# Minibinder mutations against a Marinobacter cAMP-binding domain

The target is a Marinobacter cAMP-binding domain of the kind found in CRP or in regulatory subunits of cAMP-dependent protein kinases.

Target sequence: MNSRFRPPETSPTTDIALLNGLSRAFGISLNGKQDGPDACFLGDLARLFHPHQVDAETSLEKHDSPWTNVYLIESGVLRLFRESPTGKVAVHHFFSEGDLVWPVFGRSRTVRNTLCLTSSLPAKLWVADFSAFRAAIQNHGDGRWQKFALVLTEEIAELTSMREYRKQTMPATQRYQILLEEYPELVRRVPDNQLASWLGVVPATFSRLKTGHR

Starting binder: HRSKKEIMEAFGDSFEEFREFLEDAKKDPDSEDNFLGLDRDQFQEALDRFDDVFEHYRDLLREELER

Here is the predicted structure of the unmutated complex.
Amino acid sequence: MNSRFRPPETSPTTDIALLNGLSRAFGISLNGKQDGPDACFLGDLARLFHPHQVDAETSLEKHDSPWTNVYLIESGVLRLFRESPTGKVAVHHFFSEGDLVWPVFGRSRTVRNTLCLTSSLPAKLWVADFSAFRAAIQNHGDGRWQKFALVLTEEIAELTSMREYRKQTMPATQRYQILLEEYPELVRRVPDNQLASWLGVVPATFSRLKTGHR
Amino acid sequence: HRSKKEIMEAFGDSFEEFREFLEDAKKDPDSEDNFLGLDRDQFQEALDRFDDVFEHYRDLLREELER
Repeated sequence: MNSRFRPPETSPTTDIALLNGLSRAFGISLNGKQDGPDACFLGDLARLFHPHQVDAETSLEKHDSPWTNVYLIESGVLRLFRESPTGKVAVHHFFSEGDLVWPVFGRSRTVRNTLCLTSSLPAKLWVADFSAFRAAIQNHGDGRWQKFALVLTEEIAELTSMREYRKQTMPATQRYQILLEEYPELVRRVPDNQLASWLGVVPATFSRLKTGHR
Repeated sequence: HRSKKEIMEAFGDSFEEFREFLEDAKKDPDSEDNFLGLDRDQFQEALDRFDDVFEHYRDLLREELER
């Protein structure tokens, strides 16, 4: 009998990171409560996730393969990118600590190139099967899944619209300054060539932006 | 060098991929490719929210280009 089981051991920080990320994704605050419907909901979701540690540049989701996992980032940075048929790489977005990453981005069924997900830094991840994740949310009812999916749709539209608006209306120097203001930790941690790709400039231009800024 | 019309078209084109996904999923919500698991009315609401955000930024872009 195991009345106080800890197998496999999850650190208190690891469990806290997972629960905090899930709480944020669903707009739930437990305020220290360990019971009730919201705690049950988050606990049921958390049990679907398993720890997974990867080195930098580890491919997590590849083009031409089903994207079936949900990721929550405890530490590290993942990049979402498209590889063209000629092998050119375009970074669409970076995900970092606390972000929930899921297969809505593999949705490009009408384009031959699919989006890929790869670690930019060594990462500690929590990984769950997407179908199980969705089913658990749907089984808790109250339209939680539909609300989550609609909010995400708005966020994707907002992110894409803002990025494209800035790209069409601002010079690279201004976009770089915004990158520093909104994502200072990414600029410090992520390789310059990946940031250059995200900003839509060649590496030499990105280097000049960094030097001229300082 | 790009005209205002070309810029507005490129802006619209950048959204077509995700919007097509939502439209296709609405047409066949029972498909195994419908990983969102929404019904037709819910996909229509998602399209409406997507279009509202898109039109807001399209209008901002048009205004900026006309300055």

Every structure and binding effect described here is computed, not measured.

## Round 1

Problem: Is predicted binding increased, decreased or unchanged by the binder mutation Phe11Pro, in helix 1?

Solution: Decreased. Phe11 rests against target Glu164 and Tyr165, whereas proline makes no stable contact. Binder Arg2, Ser14 and Phe15 also lose contacts, perhaps because proline distorts the helix.

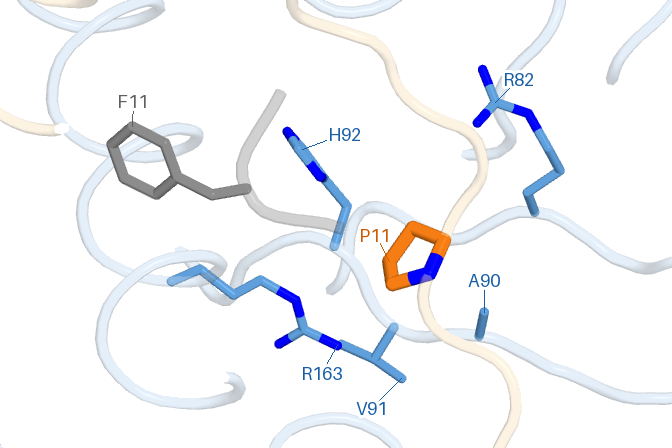
Phe11Pro, with the old binder overlaid on the new pose, the old side chain gray, the new one orange, and target residues including Arg82 and Arg163 blue. Throughout, dashed lines are the polar contacts of just the one model drawn; the text counts only contacts that most of the models share.

## Round 2

Problem: Estimate whether Tyr57Glu, in helix 2, improves, impairs or maintains binding.

Solution: It likely impairs binding. Tyrosine hydrogen-bonds to target Glu158 and lies against Ser161, Met162 and Tyr165. Glutamate reaches only Ser161, forming a hydrogen bond. Losing the ring and bringing negative charge near Glu158 probably both hurt.

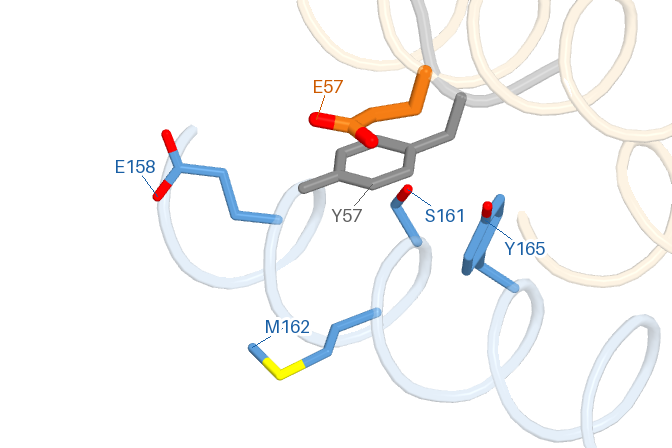
Tyr57Glu with target Glu158, Ser161, Met162 and Tyr165.

## Round 3

Problem: What is Glu45Val, in helix 2, likely to do to binding?

Solution: Likely diminish it. Both side chains touch target Leu150, but binder Glu17 and Leu38 lose contact with target Ser108 and Ala149, respectively. Valine's poor helix-forming tendency may contribute.

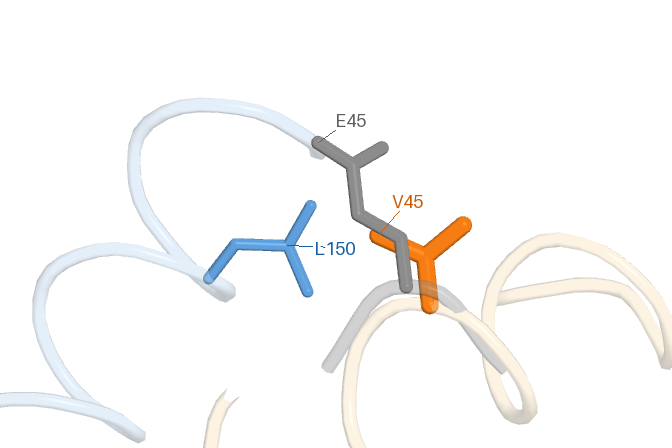
Glu45Val with target Leu150.

## Round 4

Problem: Does Phe15Tyr, in helix 1, move predicted binding up, move it down or leave it flat?

Solution: Roughly flat, so the parent sequence stays. Either ring sits against target Thr160 and Ser161, and the added hydroxyl finds no partner on the target.

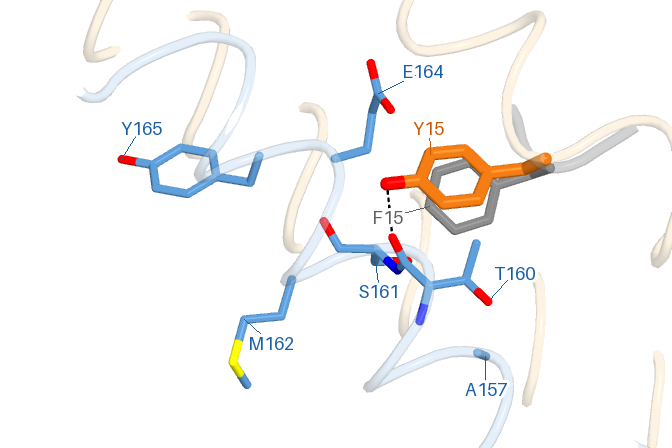
Phe15Tyr with target residues including Thr160 and Ser161.

## Round 5

Problem: Classify predicted binding after Asn34His, in the loop between the helices, as increased, decreased or unchanged.

Solution: Decreased. Asparagine only grazes target Arg134, and histidine has no lasting contact. Binder Glu20 even gains a salt bridge to target Arg112, so the contacts do not explain the decline.

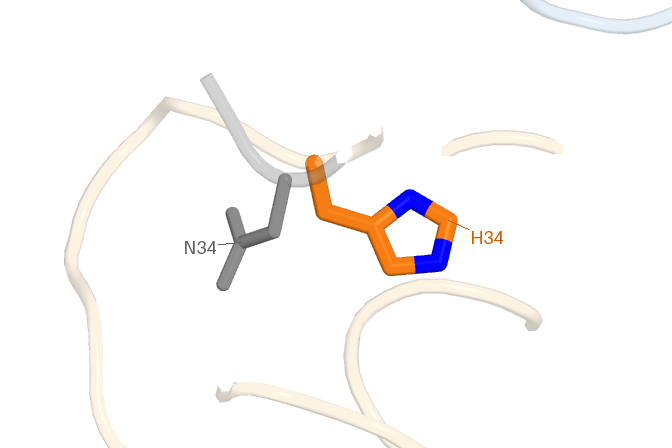
Asn34His, with no target residue near enough to show.

## Round 6

Problem: Would you expect Arg2Tyr, near the N-terminus, to improve, impair or maintain binding?

Solution: It likely impairs binding. Arginine hydrogen-bonds to target Gln168, while tyrosine finds no steady partner. Binder Phe21 and Tyr57 also lose contacts, although Phe18 gains one. Arginine's long, flexible hydrogen-bond donor may help secure this end.

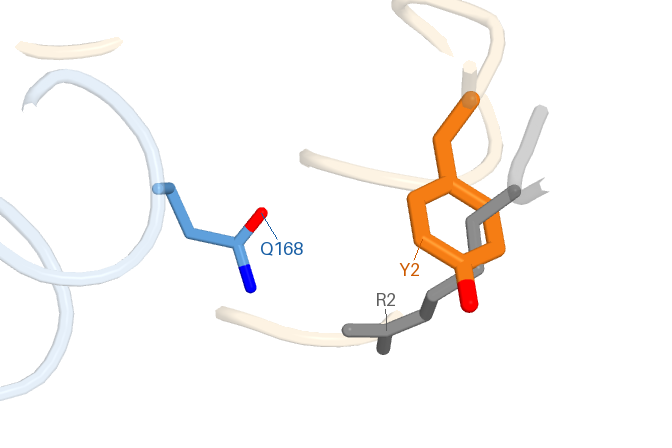
Arg2Tyr with target Gln168.

## Round 7

Problem: What is Ser14Ala/Tyr57Trp, with a mutation in each helix, likely to do to binding?

Solution: Likely enhance it, and this becomes the parent sequence. Alanine keeps serine's contact with target Glu164. Tryptophan retains the hydrogen bond to target Glu158 and the packing against Ser161, Met162 and Tyr165. Alanine may steady its helix and the larger ring may cover more surface, but neither mutation can be credited alone.

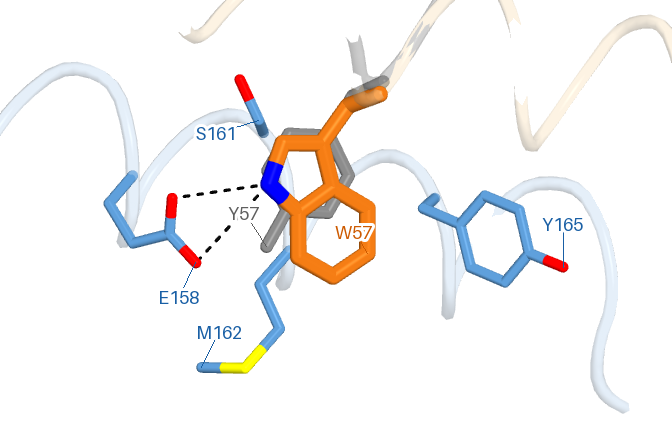
Tyr57Trp with target Glu158, Ser161, Met162 and Tyr165.

## Round 8

Problem: Up, down or flat: how does Ile7Pro, in helix 1, affect predicted binding?

Solution: Down. Proline still touches target Gln168, but binder Arg2 loses its hydrogen bond there and binder Phe11 leaves target Tyr165. Lacking a backbone NH, proline probably unsettles the helix.

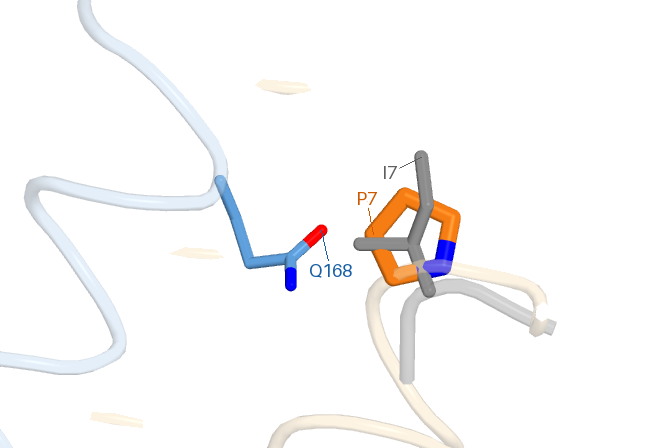
Ile7Pro with target Gln168.

## Round 9

Problem: Is predicted binding increased, decreased or unchanged by Arg2Gln?

Solution: Decreased. The hydrogen bond to target Gln168 fades to a glancing contact, and binder Asp33 loses a salt bridge to target Arg107. Glutamine can donate hydrogen bonds but, like tyrosine, seems to lack arginine's reach or charge.

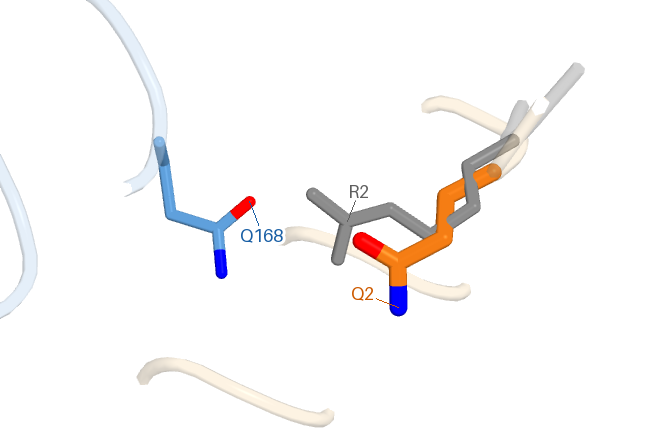
Arg2Gln with target Gln168.

## Round 10

Problem: Estimate whether Leu36Phe, in the connecting loop, improves, impairs or maintains binding.

Solution: It likely impairs binding severely. Leu36 makes a backbone hydrogen bond to target Trp145, whereas the variant cannot be placed reliably on the target. The rigid ring may be too bulky here, though an uncertain model cannot confirm that.

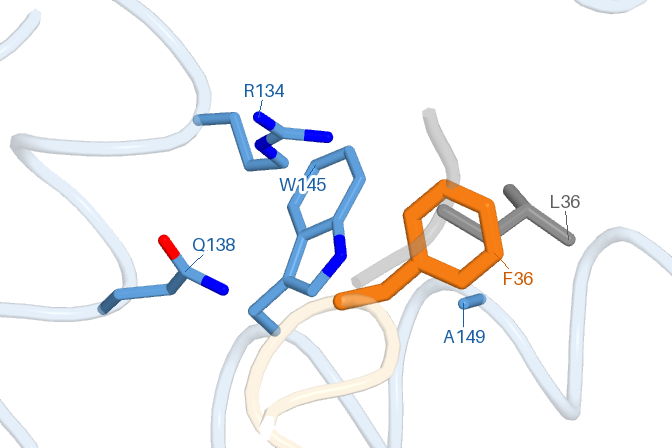
Leu36Phe overlaid on the earlier design's pose, with target Arg134, Gln138, Trp145 and Ala149.

## Round 11

Problem: What is Lys27Glu, in helix 1, likely to do to binding?

Solution: Likely little or nothing, and it is not kept. Neither side chain engages the target consistently, which probably explains why reversing the charge matters so little.

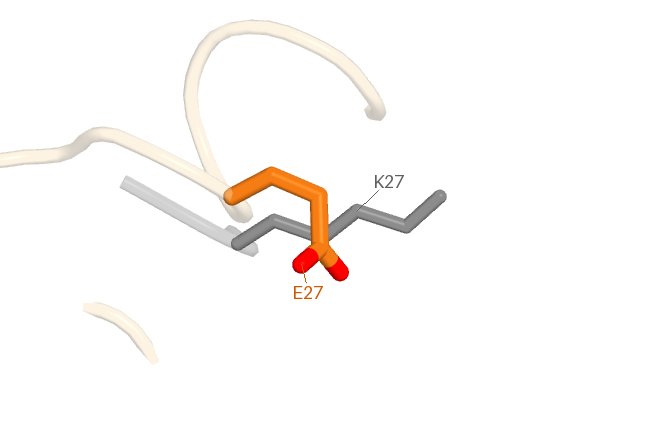
Lys27Glu, with no target residue within drawing range.

## Round 12

Problem: Is predicted binding up, down or flat with Glu20Gln/Glu64Ser, one mutation in each helix?

Solution: Down. Neutral Gln20 still touches target Arg109 but cannot form glutamate's salt bridge. Glu64 lies against target Thr169, whereas the shorter serine only brushes Thr169 and Tyr165. The bridge from binder Asp33 to target Arg107 also goes. Either mutation could be responsible.

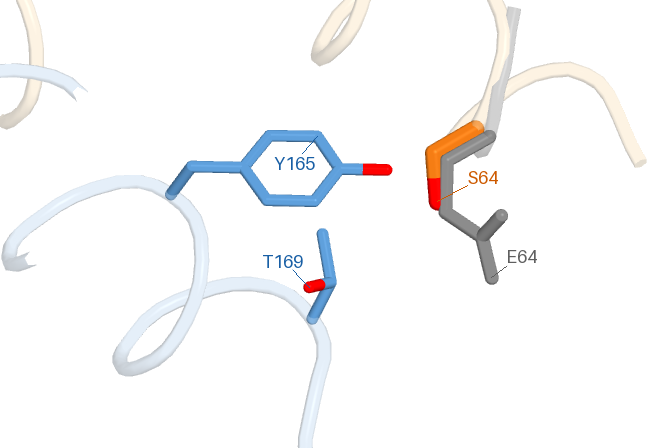
Glu64Ser with target Tyr165 and Thr169.

## Round 13

Problem: Classify predicted binding after Phe54Val, in helix 2, as increased, decreased or unchanged.

Solution: Increased, giving a new parent sequence. Phenylalanine skims target Ser161, and valine skims both Ala157 and Ser161. A smaller residue may ease crowding, but the contacts offer no clear explanation. Binder Asp33 again loses its bridge to target Arg107, which therefore seems dispensable.

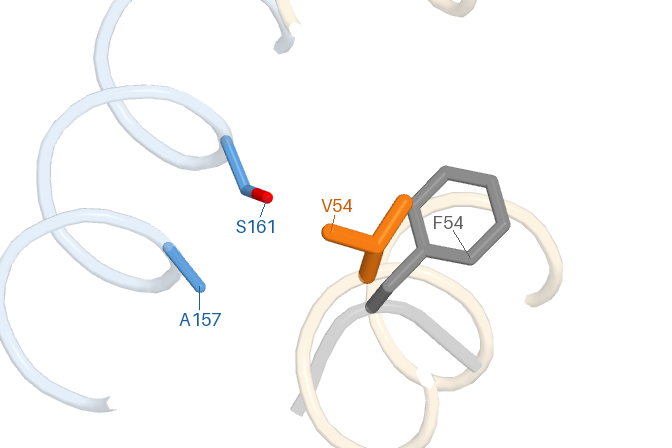
Phe54Val with target Ala157 and Ser161.

## Round 14

Problem: Would you expect Glu17Ala/Phe50Leu, in helices 1 and 2, to improve, impair or maintain binding?

Solution: It likely impairs binding greatly. Alanine gives up the salt bridge to target Arg82. Leucine keeps phenylalanine's contact with target Ala157 but loses Thr153. A charge pair and some packing disappear together, so their shares are unknown.

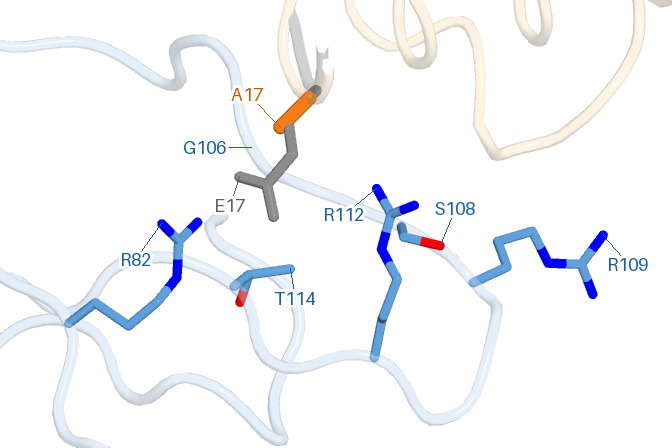
Glu17Ala with target residues including Arg82, Ser108 and Thr114.

## Round 15

Problem: What is Phe15Gln likely to do to binding?

Solution: Likely enhance it, and the variant becomes the parent sequence. A ring resting on target Thr160 and Ser161 gives way to a hydrogen bond with Ser161, although binder Phe35 loses contact with target Val104 and Arg107. A flexible amide may suit this polar patch, where tyrosine's hydroxyl makes no such bond.

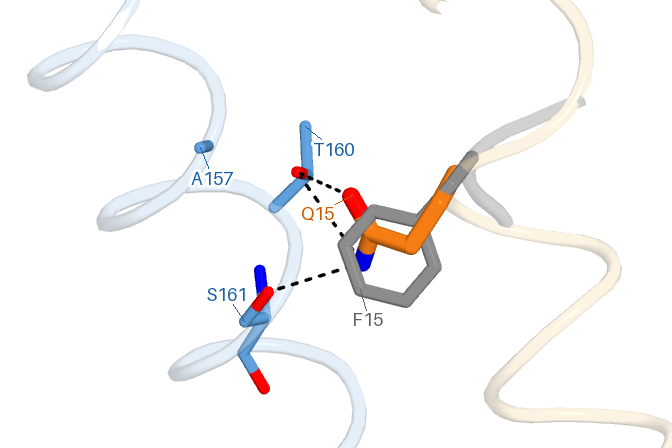
Phe15Gln with target Ala157, Thr160 and Ser161.

## Round 16

Problem: Up, down or flat: how does Leu60Ile, in helix 2, affect predicted binding?

Solution: About flat, so the parent sequence stands. Isoleucine settles against target Tyr165, which leucine only grazes, and binder Glu64 gains contact there too. Either aliphatic shape appears adequate.

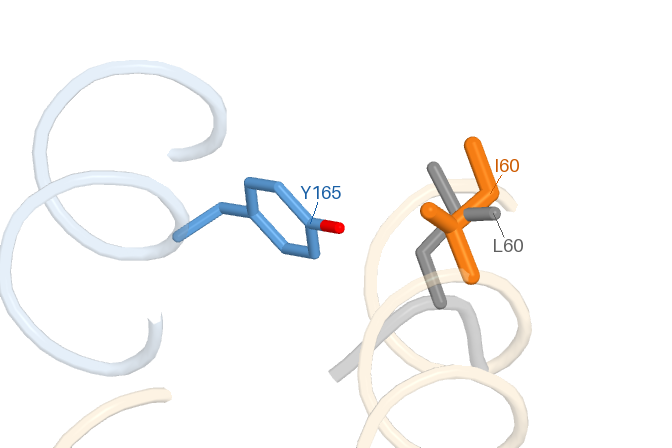
Leu60Ile with target Tyr165.

## Round 17

Problem: Is predicted binding increased, decreased or unchanged by Phe11Ala?

Solution: Decreased. In the parent sequence, Phe11 lies against target Ser161 and Glu164. With alanine the binder shifts: position 11 meets target Arg163, while binder Ile7 and Ala14 leave target Gln168 and Glu164, respectively. Since helix-friendly alanine loses ground just as proline does, the large side chain itself probably matters.

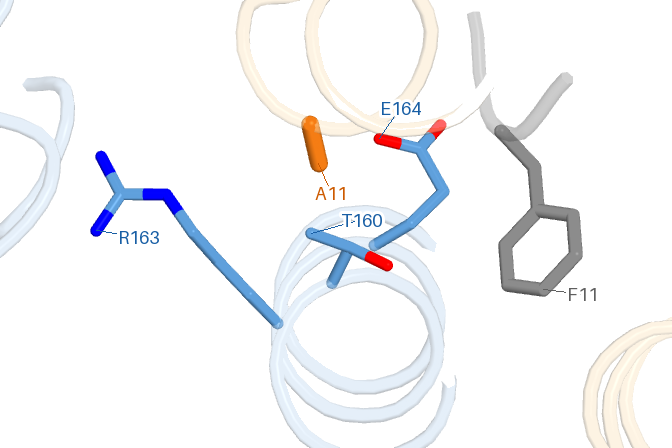
Phe11Ala, with the old binder overlaid on the new pose and target Thr160, Arg163 and Glu164 drawn.

## The resulting design

The best design comes from round 15 and carries Ser14Ala/Phe15Gln/Phe54Val/Tyr57Trp. It is predicted to bind far better than the starting binder, with a confidently modelled interface.

Final binder: HRSKKEIMEAFGDAQEEFREFLEDAKKDPDSEDNFLGLDRDQFQEALDRFDDVVEHWRDLLREELER

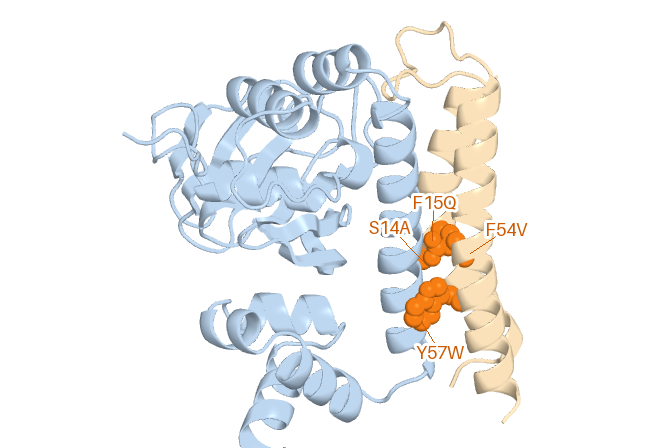
The whole final complex, with the target pale blue, the binder pale orange and side chains that differ from the start as orange spheres.

## What this target wants from a binder

Along the target helix spanning Gln146 to Thr169, the predictions favor large rings at binder positions 11 and 57, the latter also able to hydrogen-bond to target Glu158. They favor binder Gln15 as a partner for target Ser161, the smaller Val54 nearby, and binder Arg2 reaching target Gln168. Binder Glu45 fares better than valine beside target Leu150.

In the binder's loop, the predictions favor Leu36 beside target Trp102 and Trp145. Binder Glu17, paired with target Arg82, and binder Phe50, against target Thr153 and Ala157, are worth keeping, though they are only tested together. The same holds for binder Glu20 with Glu64, and Ala14 with Trp57. Binder Phe18 and Phe35 supply further modelled packing, and binder Arg49 forms a salt bridge to target Glu154, but these three remain untested.

The predictions disfavor proline at binder positions 7 and 11, alanine at 11, histidine at 34, glutamate at 57 and, especially, phenylalanine at 36. Binder positions 27 and 60 tolerate the substitutions tried.